# Antibody Fv variants against cold-shock protein

Target, cold-shock protein: MAKGTVDFFHERKGYGFIATDDADDDVFFHMEDIEGPDLEEGQDVEFDIDDAPKGPRASNLSRQ

Starting Fv, numbered sequentially along VH and along VL: VH: QVQLVQSGAEVKKPGASVKVSCKASGYTFGKSQMHWVRQAPGQGLEWMGYISSPMDRLKYAQNFQDRVTMTRDTSISTAYMELSRLRSDDTAVYYCARTIKISFGRRVIAYWGQGTTVTVSS VL: DIVMSQSPSSLSASVGDRVTITCKSSQSLSGSSSGRNFLAWYQQKPGKSPKLLIYWASTRESGVPDRFSGSGSGTDFTLTISSLQPEDFATYYCQQFMSPYTFGQGTKLEIK

This is the structural model for those sequences.
Amino acid sequence: MAKGTVDFFHERKGYGFIATDDADDDVFFHMEDIEGPDLEEGQDVEFDIDDAPKGPRASNLSRQ
Amino acid sequence: QVQLVQSGAEVKKPGASVKVSCKASGYTFGKSQMHWVRQAPGQGLEWMGYISSPMDRLKYAQNFQDRVTMTRDTSISTAYMELSRLRSDDTAVYYCARTIKISFGRRVIAYWGQGTTVTVSS
Amino acid sequence: DIVMSQSPSSLSASVGDRVTITCKSSQSLSGSSSGRNFLAWYQQKPGKSPKLLIYWASTRESGVPDRFSGSGSGTDFTLTISSLQPEDFATYYCQQFMSPYTFGQGTKLEIK
């Protein structure tokens, strides 16, 4: 399970990016990928990195 | 070796716009975060915002949000900062600066351009 | 925005002196999971671009002499120069990189 911080979150469009050591660049997430409480920029998170057509995407994304 | 080379000095009248360029070399430009920071004469550093990969994500400082536009052209490794509706207190040196990745996925500003002096004469 | 306040605004010192510059943030810079503090220090000499000295509050950037040290946590941070050298006379800035980024107003260190 990867760890990172929410670096960008467009709340109205429901997507964001996670800054992490576990990828070359920031990892995309959609609000549907969030498990449990909602997130905000600066929040520390844990997640899985899935391959997706547009590049890596977070899954099982939660606060920690 | 990382280099950030900025466009030359500008003299502008109040109400005009200025667009400063910052050409990068010595690293992969497309997977990077570029910040803009200004410094008025005799004053401290003022963060203006950044543009970041992926998707050219933007974050602007609140004071500049309605007047600043940051863009980049990865085909020529160049970032741009445009400031509109200039006034005399926009006179400053404008720096581009890029981050390095540090632990825990975070980034810190580490490499700076030489600065571009913008003078707004009234 | 997180406001950063430095003190003093300026100080005079002699080569060989130990100096201390403080930086206070309007809210905690400590990451809840990491325990790390989102604070950096920069040095700027007249007519030059700033230079990164310290990040994570206490980690020296590569090539920075060990006479520079950072300490503190939460809202209170300190840059210490243990024995001033002639090349250390400059302006020093703290900067939070938590969200969004802001700099302190600077501390000018001058020759006495």

All structures and binding outcomes here are computed predictions, not measurements.

## VH R107K

In the starting design, VH R107 in CDR-H3 forms salt bridges with target D25 and D26. What R107K does, basically, is boost predicted binding, and this variant becomes the template.

The lysine keeps the bridge to target D26, while both it and VH K31 are now out of contact with target D25. A smaller cation may fit this acidic patch better, though the contacts alone do not explain the gain.

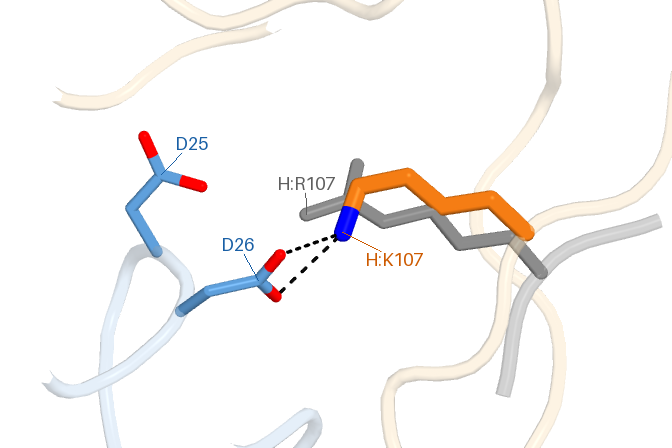
VH R107K beside target D25 and D26, with the old side chain gray, the new one orange and target residues blue. In every panel, a dashed line is a polar contact in that particular model; the text counts only contacts that most of the models share.

## VH F104G

VH F104 in CDR-H3 hydrogen-bonds to target D21 through its backbone. If F104G is engineered into the template, the target is predicted to find it a tighter partner, so the change is carried forward.

The glycine keeps that bond and adds a backbone-to-backbone bond with target T20. Other contacts shift: VH R106 settles against target T5 and A19, for example, while VH S53 loses its bond to target D25. Glycine's flexibility probably lets the loop lie closer to the target's main chain.

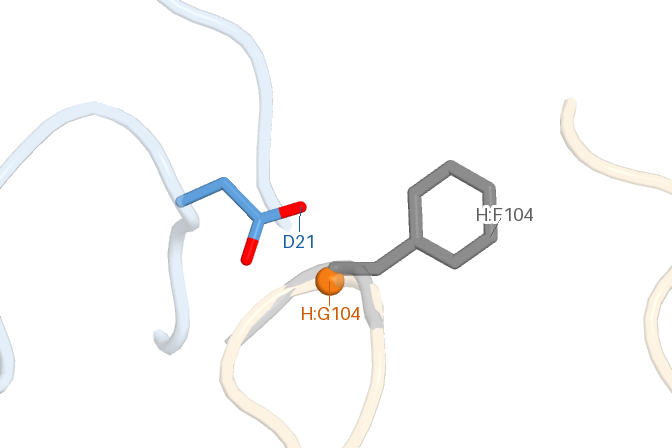
VH F104G with target D21.

## VH K101V

VH K101 in CDR-H3 donates a hydrogen bond to the backbone of target D24. It seems from the prediction that the K101V variant binds less strongly than the template, which stays as it is.

Valine makes no lasting contact, and the salt bridge from VH R57 to target D7 also disappears. The position likely needs a long side chain with a polar tip to reach the target loop.

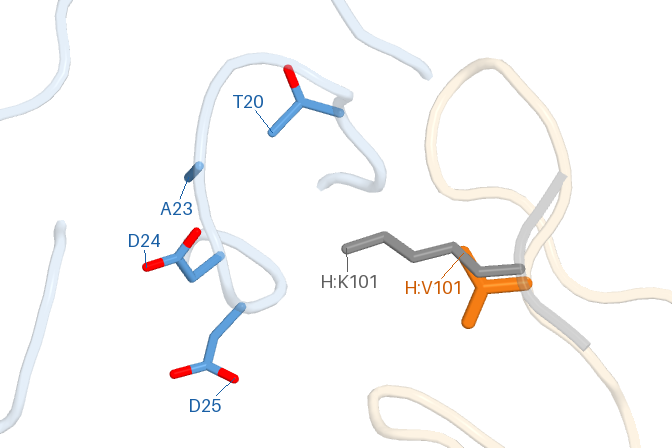
VH K101V with target T20, A23, D24 and D25.

## VH L58Y/G104D and VL S34N

VH L58 in CDR-H2 grazes target F8, VH G104 bonds to target T20 and D21, and VL S34 in CDR-L1 holds target D44 through backbone and side chain. Together, L58Y/G104D and S34N leave predicted binding about as it was, and none is kept.

VH Y58 remains peripheral. VH D104 loses the bond to target T20 and puts a negative charge near target D21, while VL N34 only brushes target D44. Gains elsewhere, including a salt bridge from VH K31 to target D24, may offset these apparent costs.

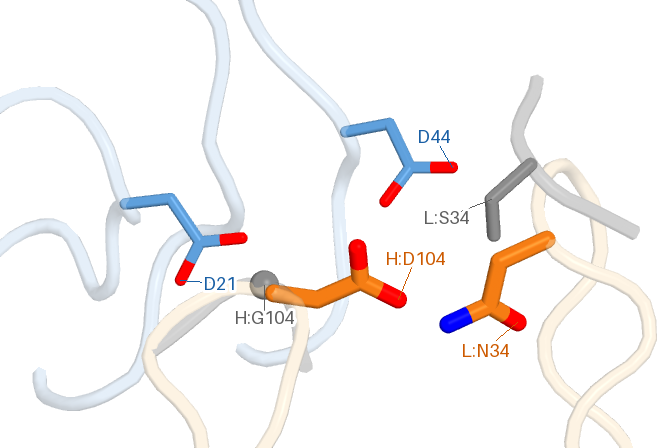
VH G104D and VL S34N with target D21 and D44.

## VH R57I

VH R57 in CDR-H2 lies against target F8 and F17 and forms salt bridges with target D7 and D26. With R57I built in, the target is expected to find the Fv a far looser partner. The template keeps its arginine.

Isoleucine still meets the target's phenylalanines but offers nothing to its aspartates, and VH P54 comes away from target F17. Hydrophobic contact alone appears insufficient where aromatic rings and carboxylates sit side by side.

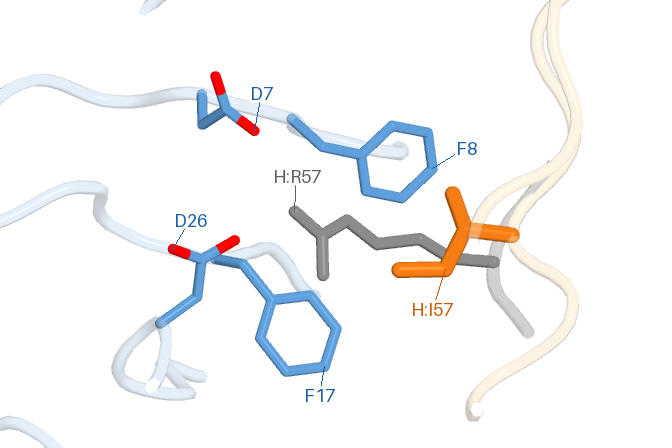
VH R57I with target D7, F8, F17 and D26.

## VH P54T/R57Y and VL M98Y

VH P54 in CDR-H2 rests on target F17, VH R57 spans the aromatic and acidic patch, and VL M98 in CDR-L3 covers target G42. The variant combining P54T/R57Y with M98Y appears, as modelled, to bind less strongly than the template and is set aside.

VH T54 has no stable contact. VH Y57 retains the aromatic packing, with a hydrogen bond to target D26 in place of the salt bridges, and VL Y98 still covers target G42. Either the lost proline packing or the lost charge could be responsible, but this variant cannot separate the changes.

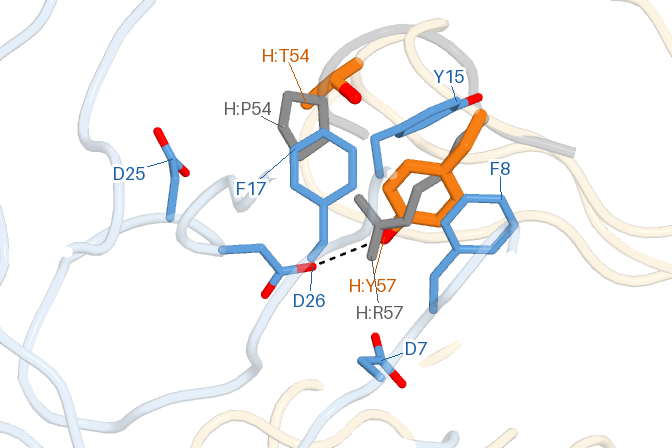
VH P54T/R57Y with target D7, F8, Y15, F17, D25 and D26.

## VL P100G

VL P100 in CDR-L3 has no consistent contact with the target. The effect of P100G is to raise predicted binding, and it joins the template.

The glycine only skims target E41, and a few packing contacts elsewhere are lost, so the contacts do not account for the result. Removing proline's backbone restraint may let the loop relax.

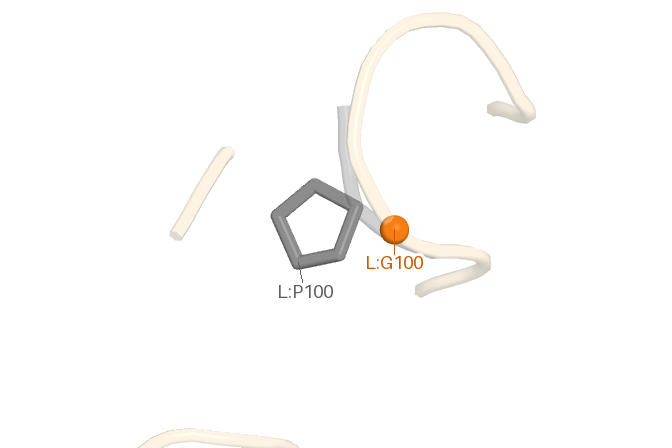
VL P100G, with no target residue near enough to be drawn.

## VH Q33R/R106Y and VL E61Q

VH Q33 in CDR-H1 just reaches target D7, and VL E61 in CDR-L2 makes no regular contact. VH R106 in CDR-H3 hydrogen-bonds to target T5 and the V6 backbone, lies against target D7 and A19, and pairs with the charge of that aspartate. If Q33R/R106Y and E61Q are introduced, the target is predicted to find a looser partner, so the template is unchanged.

VH R33 gains a salt bridge to target D7. VH Y106 packs against target T5, D7 and A19 and keeps the backbone bond, but loses arginine's other polar contacts. Larger or stiffer side chains may crowd target D7, although no single change can be blamed.

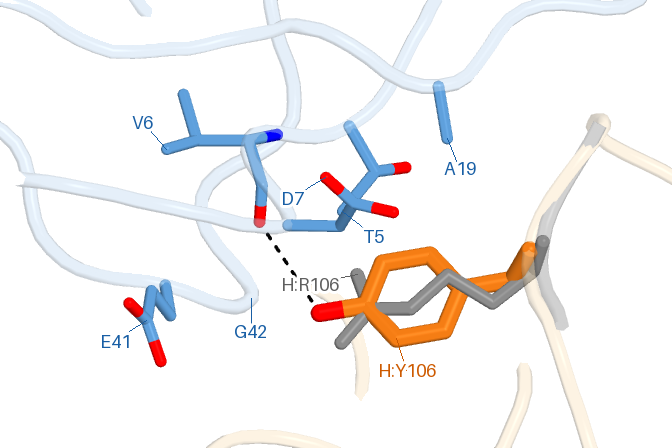
VH R106Y with target T5, V6, D7, A19, E41 and G42.

## VH R57M/S103R and VL S99R

VH R57 bridges target D7 and D26, VH S103 in CDR-H3 lightly touches target D21, and VL S99 in CDR-L3 hydrogen-bonds to target E41. It seems that R57M/S103R with S99R gives weaker computed binding than the template, and the variant is dropped.

VH M57 keeps only the packing against target F8 and F17, and VH R103 stays marginal. VL R99 adds a salt bridge with target E40. As with isoleucine, the missing polar group at VH 57 is a plausible cost, though it is not isolated here.

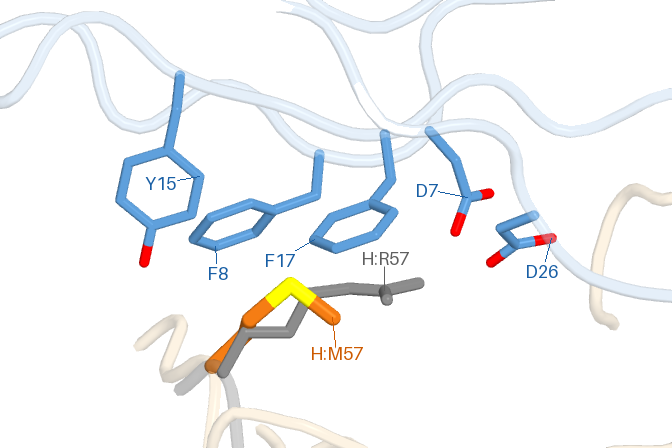
VH R57M with target D7, F8, Y15, F17 and D26.

## VH K107Y

In the current template, VH K107 forms salt bridges with target D7 and D26. What K107Y does is sharply reduce predicted binding, so the lysine stays.

Tyrosine lies against target D7, A19 and D26 and hydrogen-bonds to the last, but the salt bridges are gone, as is the bond from VH G104 to target T20. This spot seems to need a positive charge, and the ring may also displace the loop.

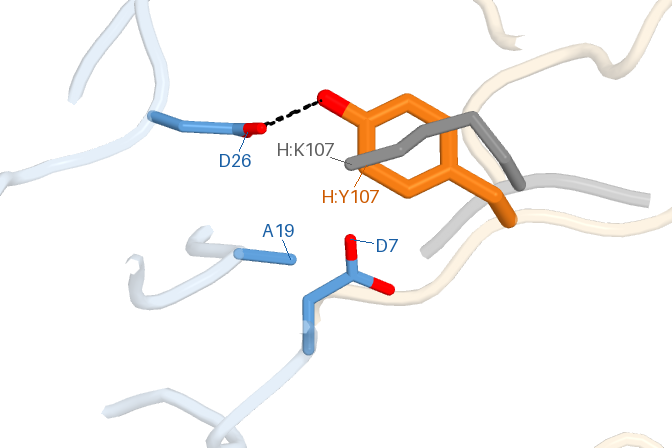
VH K107Y with target D7, A19 and D26.

## VH Y50E and VL S34N/F38H

VH Y50 in CDR-H2 sits at the edge of target D7 and F8. In CDR-L1, VL S34 bonds to target D44 and VL F38 leans on target T5. An Fv carrying Y50E and S34N/F38H is expected to be a much looser partner for the target, and it is not taken forward.

VH E50 brings a like charge close to target D7, which loses its bridge to VH K107. VL N34 gives up the bonds to target D44, and VL H38 leaves target T5. Repulsion and lost CDR-L1 contacts may both contribute.

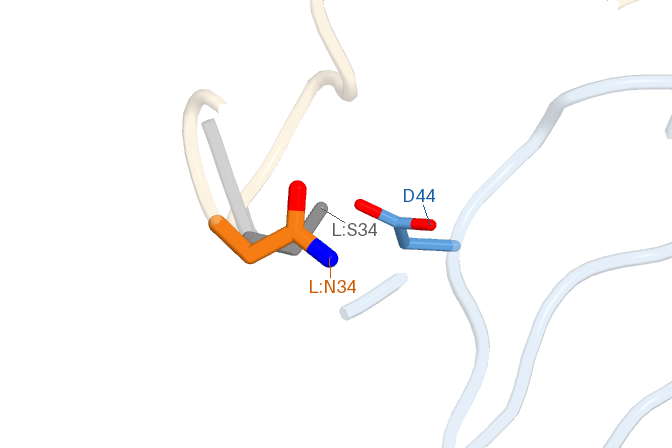
VL S34N with target D44.

## VH R57Y/R106M and VL S30T

VH R57 and VH R106 both pair with target D7, the former also engaging target F8, F17 and D26, and the latter target T5, V6 and A19. VL S30 in CDR-L1 has no persistent contact. The variant with R57Y/R106M and S30T appears in the prediction to bind more strongly than the template, and replaces it.

VH Y57 hydrogen-bonds to target D7 and D26 while packing against target F8 and F17. VH M106 lies across target T5, D7 and A19, and VL T30 remains uninvolved. Tyrosine plausibly supplies both the flat surface and the donor that arginine did. It also appeared in a variant with weaker predicted binding, which lacked VH P54, so context seems to matter and the gain belongs to the combination.

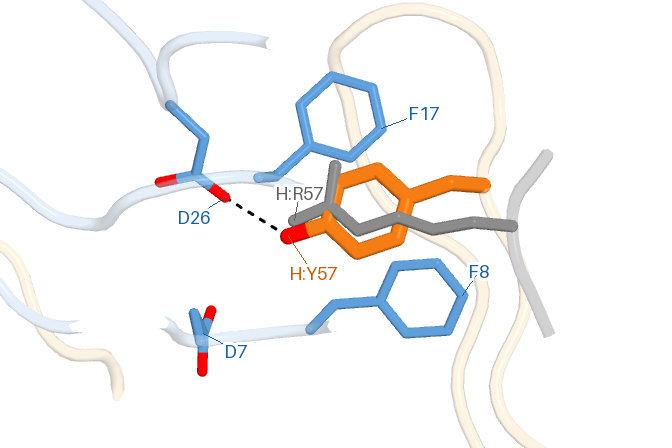
VH R57Y with target D7, F8, F17 and D26.

## VH G105T

VH G105 in CDR-H3 makes a backbone hydrogen bond to target D21. Basically, G105T cuts predicted binding by a large margin, and the glycine is retained.

Threonine presses against target G4 and T20, but the bond to target D21 is lost, along with that between VH G104 and target T20. A side chain here probably pushes the loop's backbone away from its partners.

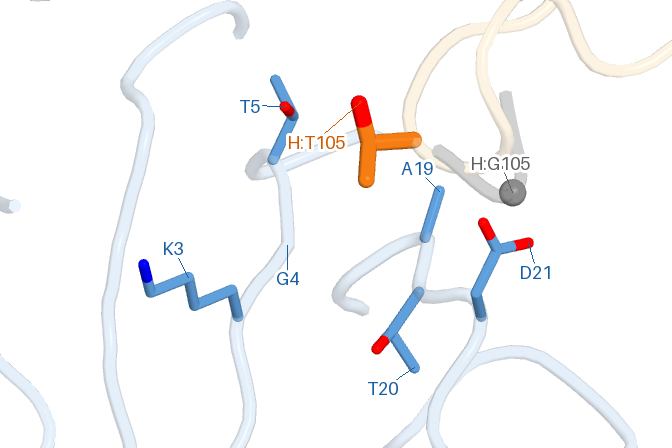
VH G105T with target K3, G4, T5, A19, T20 and D21.

## VH K59Y

VH K59 in CDR-H2 runs along target F8 and forms a salt bridge with target E41. If K59Y is engineered in, the target is predicted to find an essentially unchanged partner. The template keeps the lysine.

Tyrosine packs against both target residues and hydrogen-bonds to the glutamate, which may make up for the lost charge pairing.

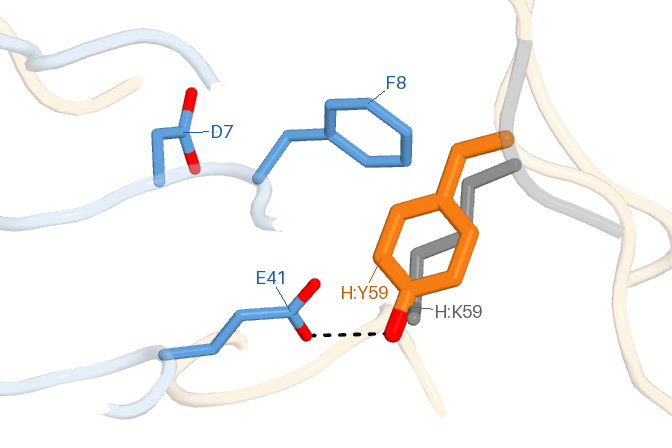
VH K59Y with target D7, F8 and E41.

## VH G105R

This change puts arginine in place of VH G105, whose backbone bonds to target D21. The G105R variant is computed to bind far less strongly than the template and is not adopted.

The prediction gives no reliable binding geometry, so its contacts cannot be interpreted. Taken with G105T, the result suggests there is little room for a side chain, even one whose charge complements the nearby aspartate.

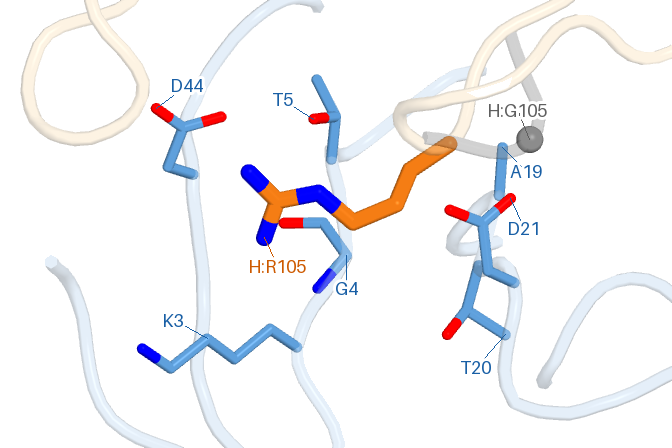
VH G105R with target K3, G4, T5, A19, T20, D21 and D44.

## VH R57Y/F104G/R106M/R107K and VL S30T/P100G

The best design overall carries these changes. It is predicted to bind far more strongly than the start, and its interface is modelled with confidence.

Final sequence: VH: QVQLVQSGAEVKKPGASVKVSCKASGYTFGKSQMHWVRQAPGQGLEWMGYISSPMDYLKYAQNFQDRVTMTRDTSISTAYMELSRLRSDDTAVYYCARTIKISGGMKVIAYWGQGTTVTVSS VL: DIVMSQSPSSLSASVGDRVTITCKSSQSLTGSSSGRNFLAWYQQKPGKSPKLLIYWASTRESGVPDRFSGSGSGTDFTLTISSLQPEDFATYYCQQFMSGYTFGQGTKLEIK

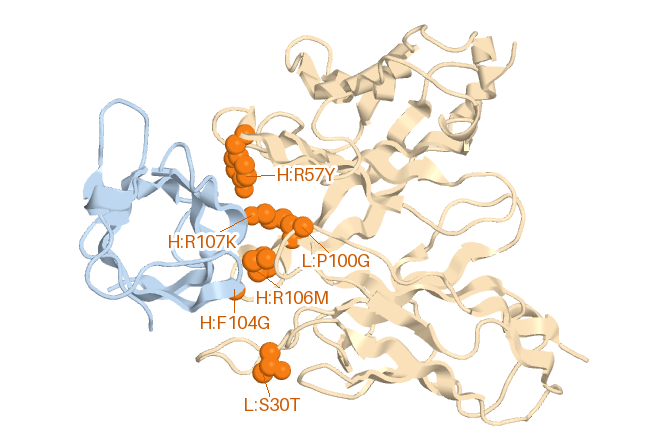
The whole final complex, with the target pale blue, the binder pale orange and side chains that differ from the start as orange spheres.

The predictions favor a binder that meets the target's aromatic F8 and F17 and its acidic D7 and D26 together. VH 57 needs a broad side chain with a hydrogen-bond donor, such as tyrosine or arginine, with VH P54 and M55 packing nearby. VH 107 does best with a positive charge, preferably lysine. Methionine suits VH 106 in combination with VH Y57, and VH 59 accepts lysine or tyrosine against target F8 and E41.

Along the target loop from T20 to D24, the predictions favor backbone contact, with glycines at VH 104 and 105 and a long donor such as lysine at VH 101. They also favor glycine at VL 100. The case for VL S34 against target D44 and VL F38 against target T5 is less certain, since neither is changed alone.

The changes to avoid, on these predictions, are a side chain at VH 105, a purely hydrophobic residue at VH 57 or 101, loss of the charge at VH 107, and probably an acidic residue near target D7.